# Fitting a minibinder to the surface of an HNH endonuclease

A phenylalanine sits just after two glycines in a strand near the end of this HNH endonuclease from Aeromicrobium, placing an aromatic ring beside open backbone. That strand, a nearby helix and several loops formed the site for a 78-residue minibinder. Every structure and binding outcome described here was computed rather than measured.

The target sequence: MSTTSRFSEETRAVILARAGYCCELCGRSSRIWSGWSVHHRRPARMGGDRRPETRGAANGVLLCGSGVDGCHGWIESHPAEARGKGLILRRDEIPAEVVVELKRGAVLLDDRGGFELAA

The starting binder: QENFYYSDFSAFYRALHRLVVENPGGSEEEARRAFDSFLDEAMKAGFFSPDESGFSAEELRKIFGDMFDALIRLRERQ

This is the structural model for those sequences.
Amino acid sequence: MSTTSRFSEETRAVILARAGYCCELCGRSSRIWSGWSVHHRRPARMGGDRRPETRGAANGVLLCGSGVDGCHGWIESHPAEARGKGLILRRDEIPAEVVVELKRGAVLLDDRGGFELAA
Amino acid sequence: QENFYYSDFSAFYRALHRLVVENPGGSEEEARRAFDSFLDEAMKAGFFSPDESGFSAEELRKIFGDMFDALIRLRERQ
């Protein structure tokens, strides 16, 4: 992934803080994980994505596992269901405007580490 | 029933976010004092016990300290 699409260390820290160092989809503590990742809801394509919301906290979700196991692996193997949960976004969607279904509930995320319950 | 730590954490995080990010008039020192007091009271009340979280008390204090630091830096970079 190009540097223009990576979460900064500061933004990653905010995402971890929001997540409580737990997987945001299943709620499991990071203490028991063998791996973890910060998932981009709206993926950066080949060559990256220069739009600023790509690197914003609303586009990131802390998930246990890798691309082959855990909740991150589940998203990779179940893209239609993940899209239905707001975990995979279309190119024209703005992450802060799309509800995501997480362990804590259906929420709108913002780029300053906040969230609001959507229902 | 299932993950009381995560439920308690979500409420605590909202309070912390409100204290640090959403409070434009507070100084960093005032926010830190309020955070220290709030965390101390929460841990005394048993909200984040090692039995429920899987983290030791020392680990929890570090985790919450890192959370405060992350939010303070976000506040500073408006």

Each design was made from, and compared with, the best one so far, called the working design.

## The target's helix and glycine pair

The first design combined Y13S in binder helix 1 with G54D in a loop, and was predicted to impair binding severely. Y13 had lain against target A17, R18, G113 and F115 and hydrogen-bonded to the G113 backbone, while the binder's G54 backbone had bonded to target R31. No reliable pose emerged. Losing such a well-connected ring is a plausible cause, though the two mutations were not separated.

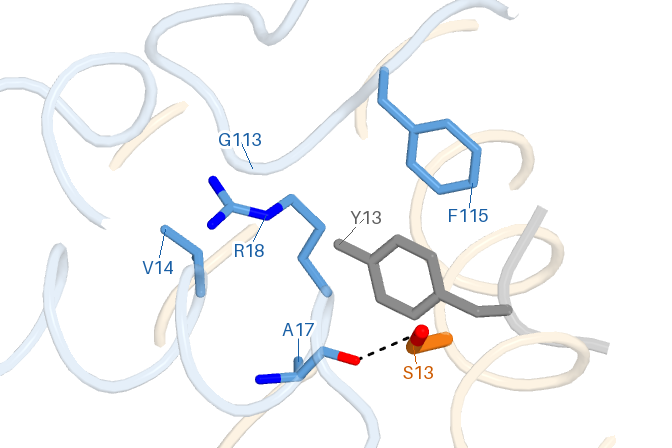
Y13S beside target A17, R18, G113 and F115, with the old side chain gray, the new one orange and target residues blue. Here and below, any dashes link polar atoms that lie close in one sampled model; the text goes by what most predictions agree on, which may be fewer bonds.

M67Y, in binder helix 3, was predicted to be strongly deleterious. Methionine had rested on target A17, and with tyrosine the binder could not be placed with confidence. A rigid ring may not fit where a flexible chain did.

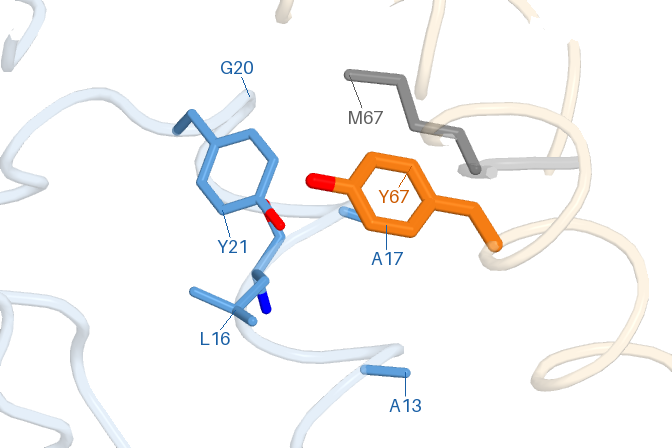
M67Y with target A13, L16, A17, G20 and Y21.

A70T, one turn along, was predicted to improve binding. Alanine had touched only target A13, whereas threonine also reached V14 and A17, suggesting that a little extra bulk filled space against this nonpolar patch. Elsewhere, binder R14 gained a salt bridge to target E116, and the binder's L74 backbone bonded to target R112. A70T entered the working design.

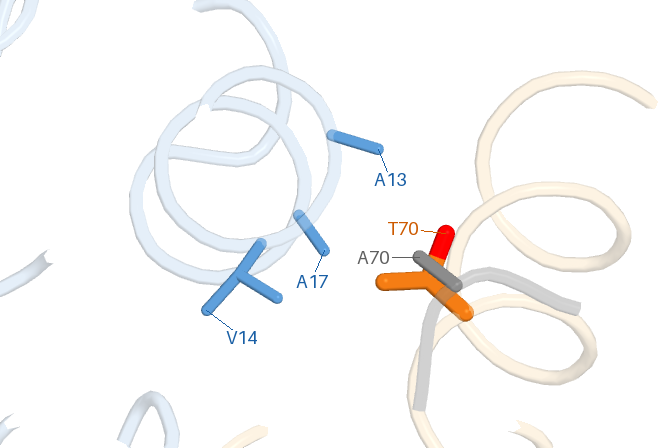
A70T with target A13, V14 and A17.

In helix 1, H17R was predicted to impair binding. Histidine had hydrogen-bonded to the backbones of target R112 and G114. Arginine still covered the glycine pair and bonded to R112, but lost the G114 bond, the likeliest cost. It also brought its positive charge close to that of R112.

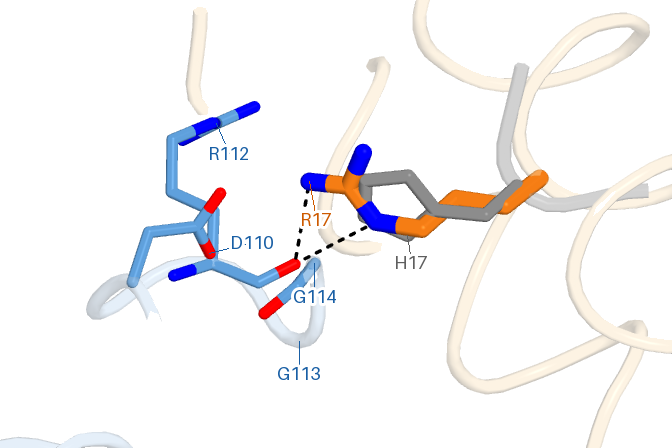
H17R with target D110, R112, G113 and G114.

## The charged edges

The prediction for E2Q, at the start of helix 1, was neutral. Glutamate had paired with target K103 in the starting complex but had no stable partner in the working design, and glutamine only grazed target R28. There was apparently little to lose, and E2 stayed.

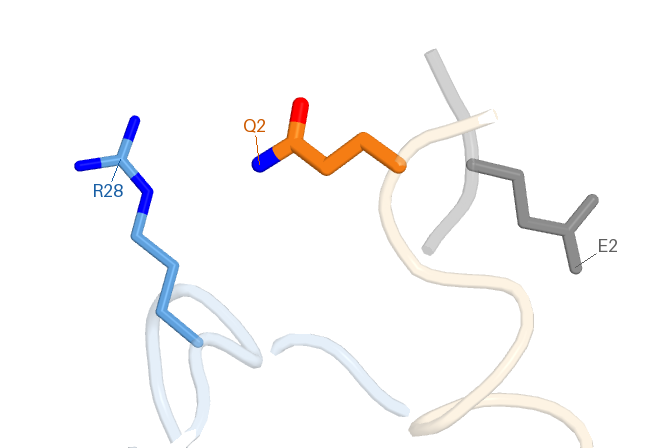
E2Q near target R28, with the old binder laid onto the new pose.

R77K, in helix 3, was predicted to leave binding about the same. Arginine's initial salt bridge with target E10 had already dwindled to a glancing contact, and lysine found no lasting partner. The mutation was not kept.

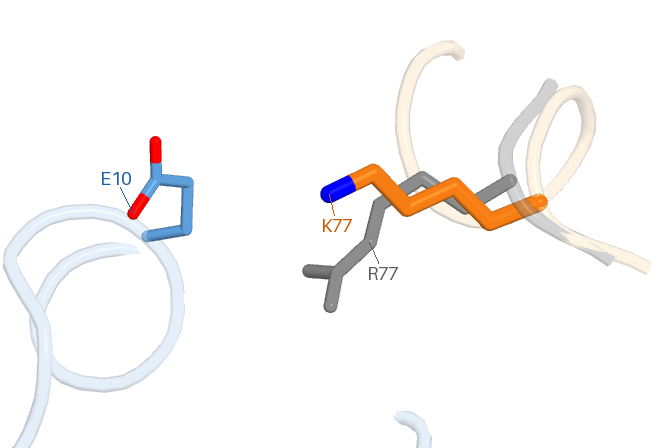
R77K near target E10.

## Where the target's helix meets its loops

Together, Y13R and M67I were predicted to be highly deleterious. Both original residues had touched target A17, with the tyrosine also reaching the strand, and the new complex had no trustworthy pose. Arginine lacks the aromatic ring and isoleucine branches closer to the backbone than methionine can, so either could have spoiled the fit.

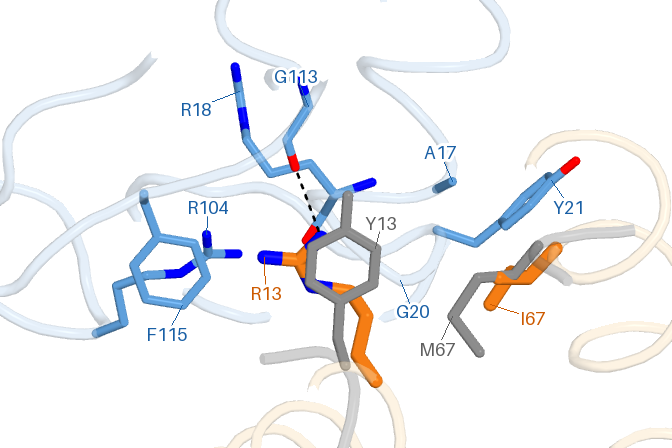
Y13R and M67I with target A17, R18, Y21, G113 and F115.

F55L, in the binder's loop, was predicted to impair binding greatly. Leucine lay against target R31 just as phenylalanine had, so the local contacts explain little. However, binder S53 lost its backbone hydrogen bond to target S29 and binder T70 left target A17, hinting at a wider shift.

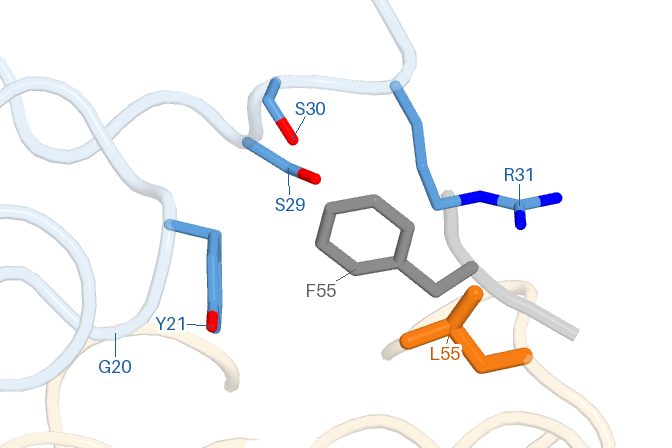
F55L with target Y21, S29, S30 and R31.

Pairing F9Y in helix 1 with R75D in helix 3 was predicted to be very deleterious. F9 had covered target R18, A19 and G20; tyrosine traded R18 for A17 and bonded to its backbone. R75 had only brushed target R112, and aspartate made no stable contact. Binder T70 and L74 lost their packing on target A17 and R112, respectively, which may have outweighed the new bond. Neither mutation can be blamed alone.

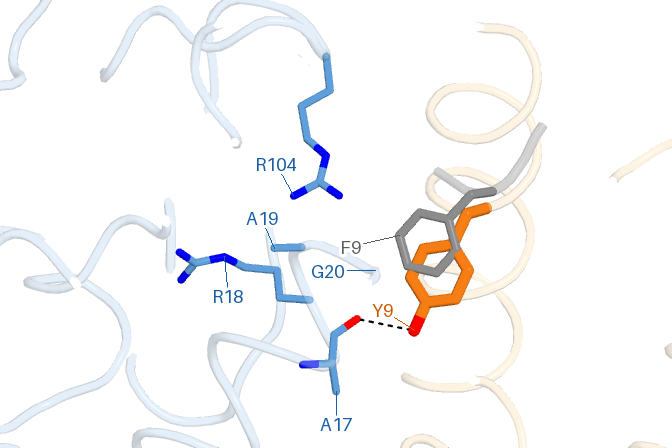
F9Y with target A17, R18, A19 and G20.

Y5R, in helix 1, was predicted to be deleterious. Tyrosine had leaned on target C22, while arginine held on to nothing. Binder F9, T70 and L74 each lost a contact too, so the ring may have helped seat the whole binder.

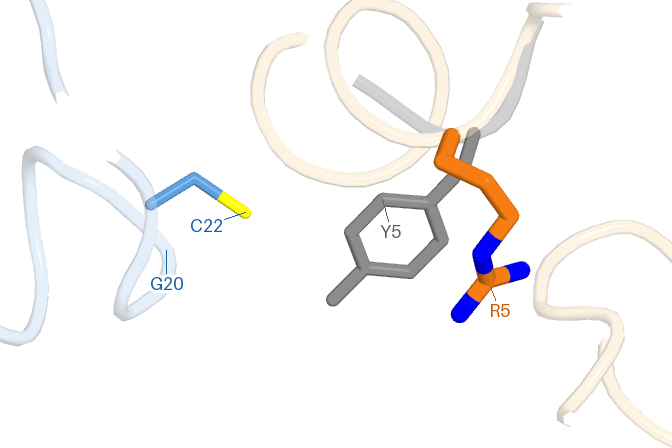
Y5R with target G20 and C22.

## The strand and the neighboring loops

A design carrying R14N in helix 1 and S53T in the loop was predicted to impair binding sharply. Asparagine kept arginine's contact with target F115 but not its salt bridge to E116, while threonine preserved the backbone bond to target S29. Binder T70 and L74 again lost packing on target A17 and R112. The missing charge pair may have contributed, but neither mutation was tested alone.

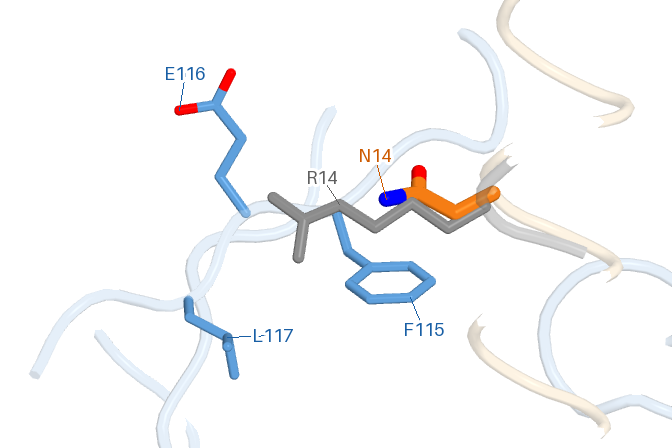
R14N with target F115, E116 and L117.

F9M combined with F55L was predicted to be beneficial, and both joined the working design. Methionine kept only target G20 from the ring's former partners, and leucine scarcely reached target R31. Binder Y5 gained target S29 and binder M67 moved from target A17 to Y21, while binder S53 lost its bond to target S29 and binder T70 left target A17.

Because F55L alone had fared so poorly on the same background, F9M made the difference in this pairing. Perhaps its flexibility let the binder settle differently, though the contacts do not fully explain the gain and F9M was never tried by itself.

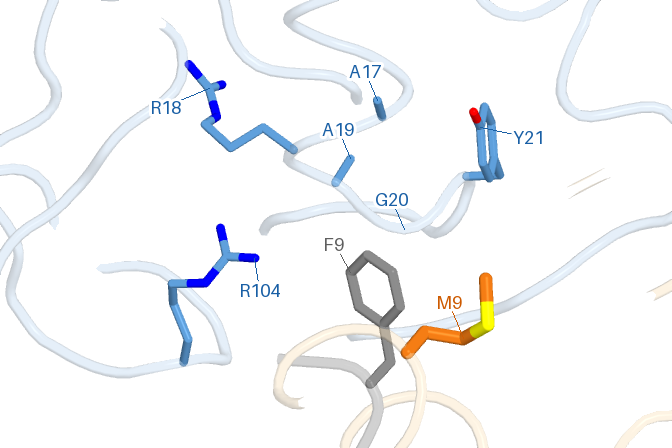
F9M with target A17, R18, A19, G20 and Y21.

R14Q with H17R, both in helix 1, was predicted to be strongly deleterious. Glutamine retained the contact with target F115. The new arginine bonded to the backbones of target R112 and G113, where histidine had bonded to R112 and G114. Neither this substitute bond nor a restored salt bridge from binder R77 to target E10 appeared to compensate.

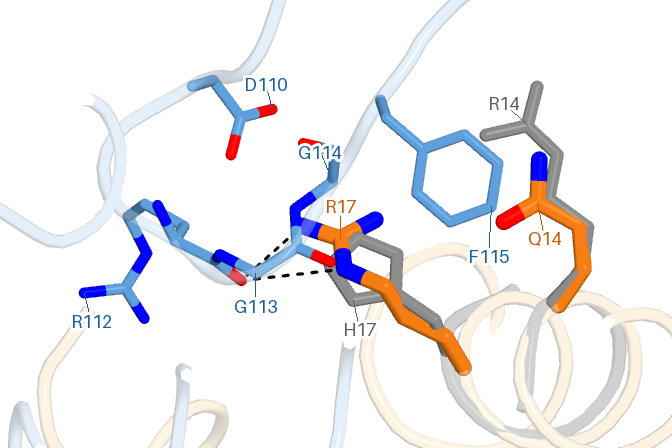
H17R and R14Q with target R112, G113, G114 and F115.

Y6F and H17R together were predicted to impair binding heavily. In helix 1, Y6 had touched target C22, G27 and K103, yet phenylalanine, lacking only the hydroxyl, held none of them. R17 again missed the target G114 bond and sat near the like charge of R112. Binder M67 slid from target Y21 back to A17, and binder L74 left target V14. The share due to Y6F remains unknown.

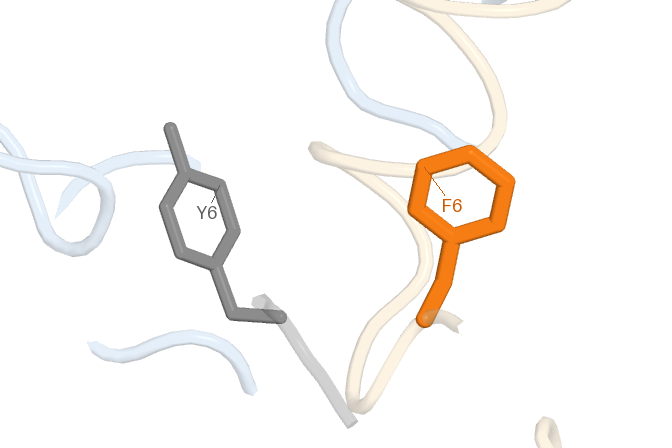
Y6F with the old binder laid onto the new pose and no target residue close enough to draw.

## Around target R112 and away from the site

For L74H, in helix 3, the predicted effect was severely deleterious. Leucine had spanned target V14 and R112, and histidine left no dependable pose. A polar ring probably suits the valine surface poorly.

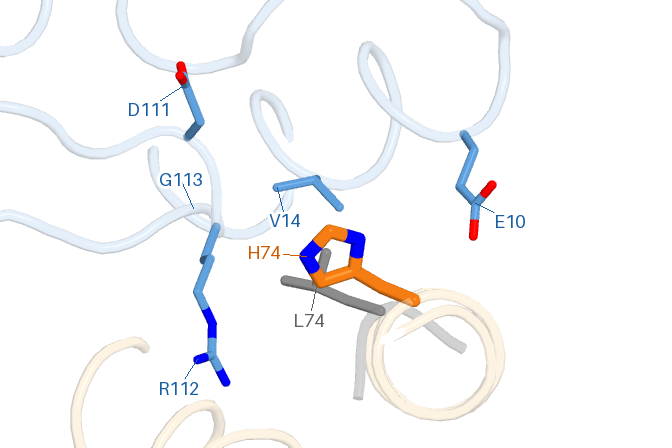
L74H with target E10, V14, D111 and R112.

A31L, in binder helix 2, was predicted to be neutral and was not retained. Neither side chain engaged the target steadily, which fits the lack of effect.

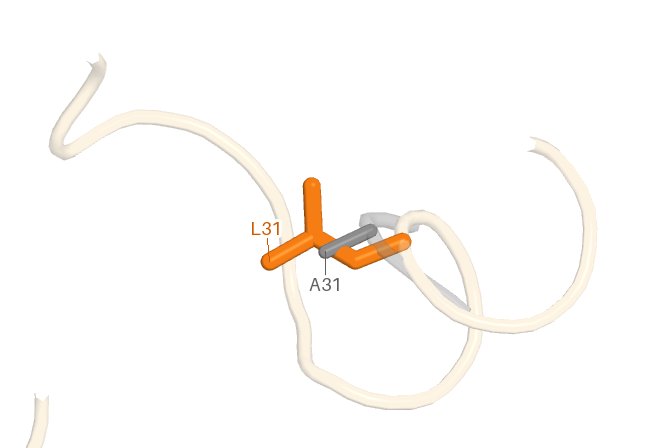
A31L, with no target residue close enough to draw.

H17R alone, now on the updated working design, was predicted to impair binding greatly. Arginine kept the glycine contacts and the bond to target R112 but lost the one to G114. Binder Y6 gained a bond to target R104 and binder M67 regained target A17, apparently to little avail. Close like charges appeared in only some H17R designs, whereas all lacked the G114 bond, making that loss the more consistent explanation.

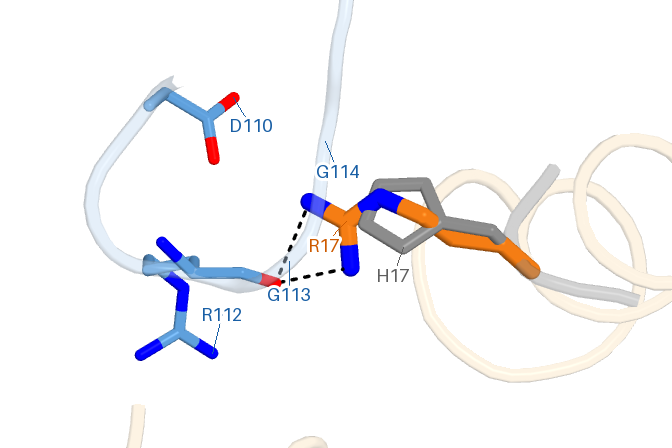
H17R beside target D110, R112, G113 and G114.

## The whole interface

The best design carried F9M, F55L and A70T, and was predicted to bind far better than the start.

Its sequence: QENFYYSDMSAFYRALHRLVVENPGGSEEEARRAFDSFLDEAMKAGFFSPDESGLSAEELRKIFGDMFDTLIRLRERQ

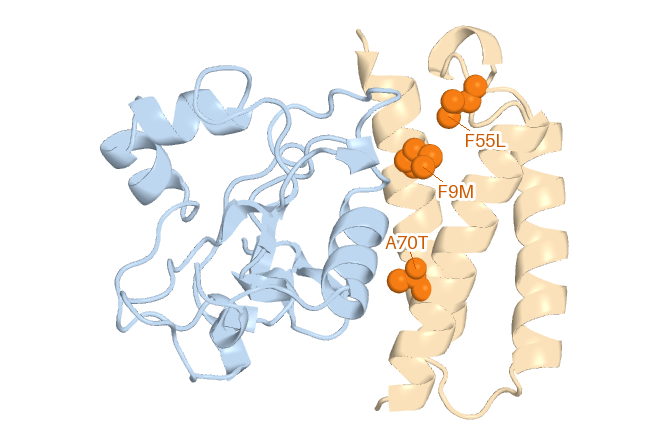
The final complex, with the target pale blue, the binder pale orange and side chains that differ from the start as orange spheres.

The predictions favor a binder whose helix 1 matches the target's open backbone: tyrosine at 13, spanning helix and strand while bonding to target G113, and histidine at 17, bonding to target R112 and G114. They also favor tyrosine at 5 against target C22 and, less certainly, keeping binder Y6 and R14. In helix 3, they favor flexible methionine at 67, compact threonine at 70 against target A13 and V14, and nonpolar leucine at 74. Methionine at 9 and leucine at 55 were favored as a pair.

The changes to avoid, by these predictions, are arginine at binder position 5 or 17, tyrosine at 67, histidine at 74, leucine at 55 while F9 remains, and probably removal of the ring at 13. The mutations tried at 2, 31 and 77 made little predicted difference.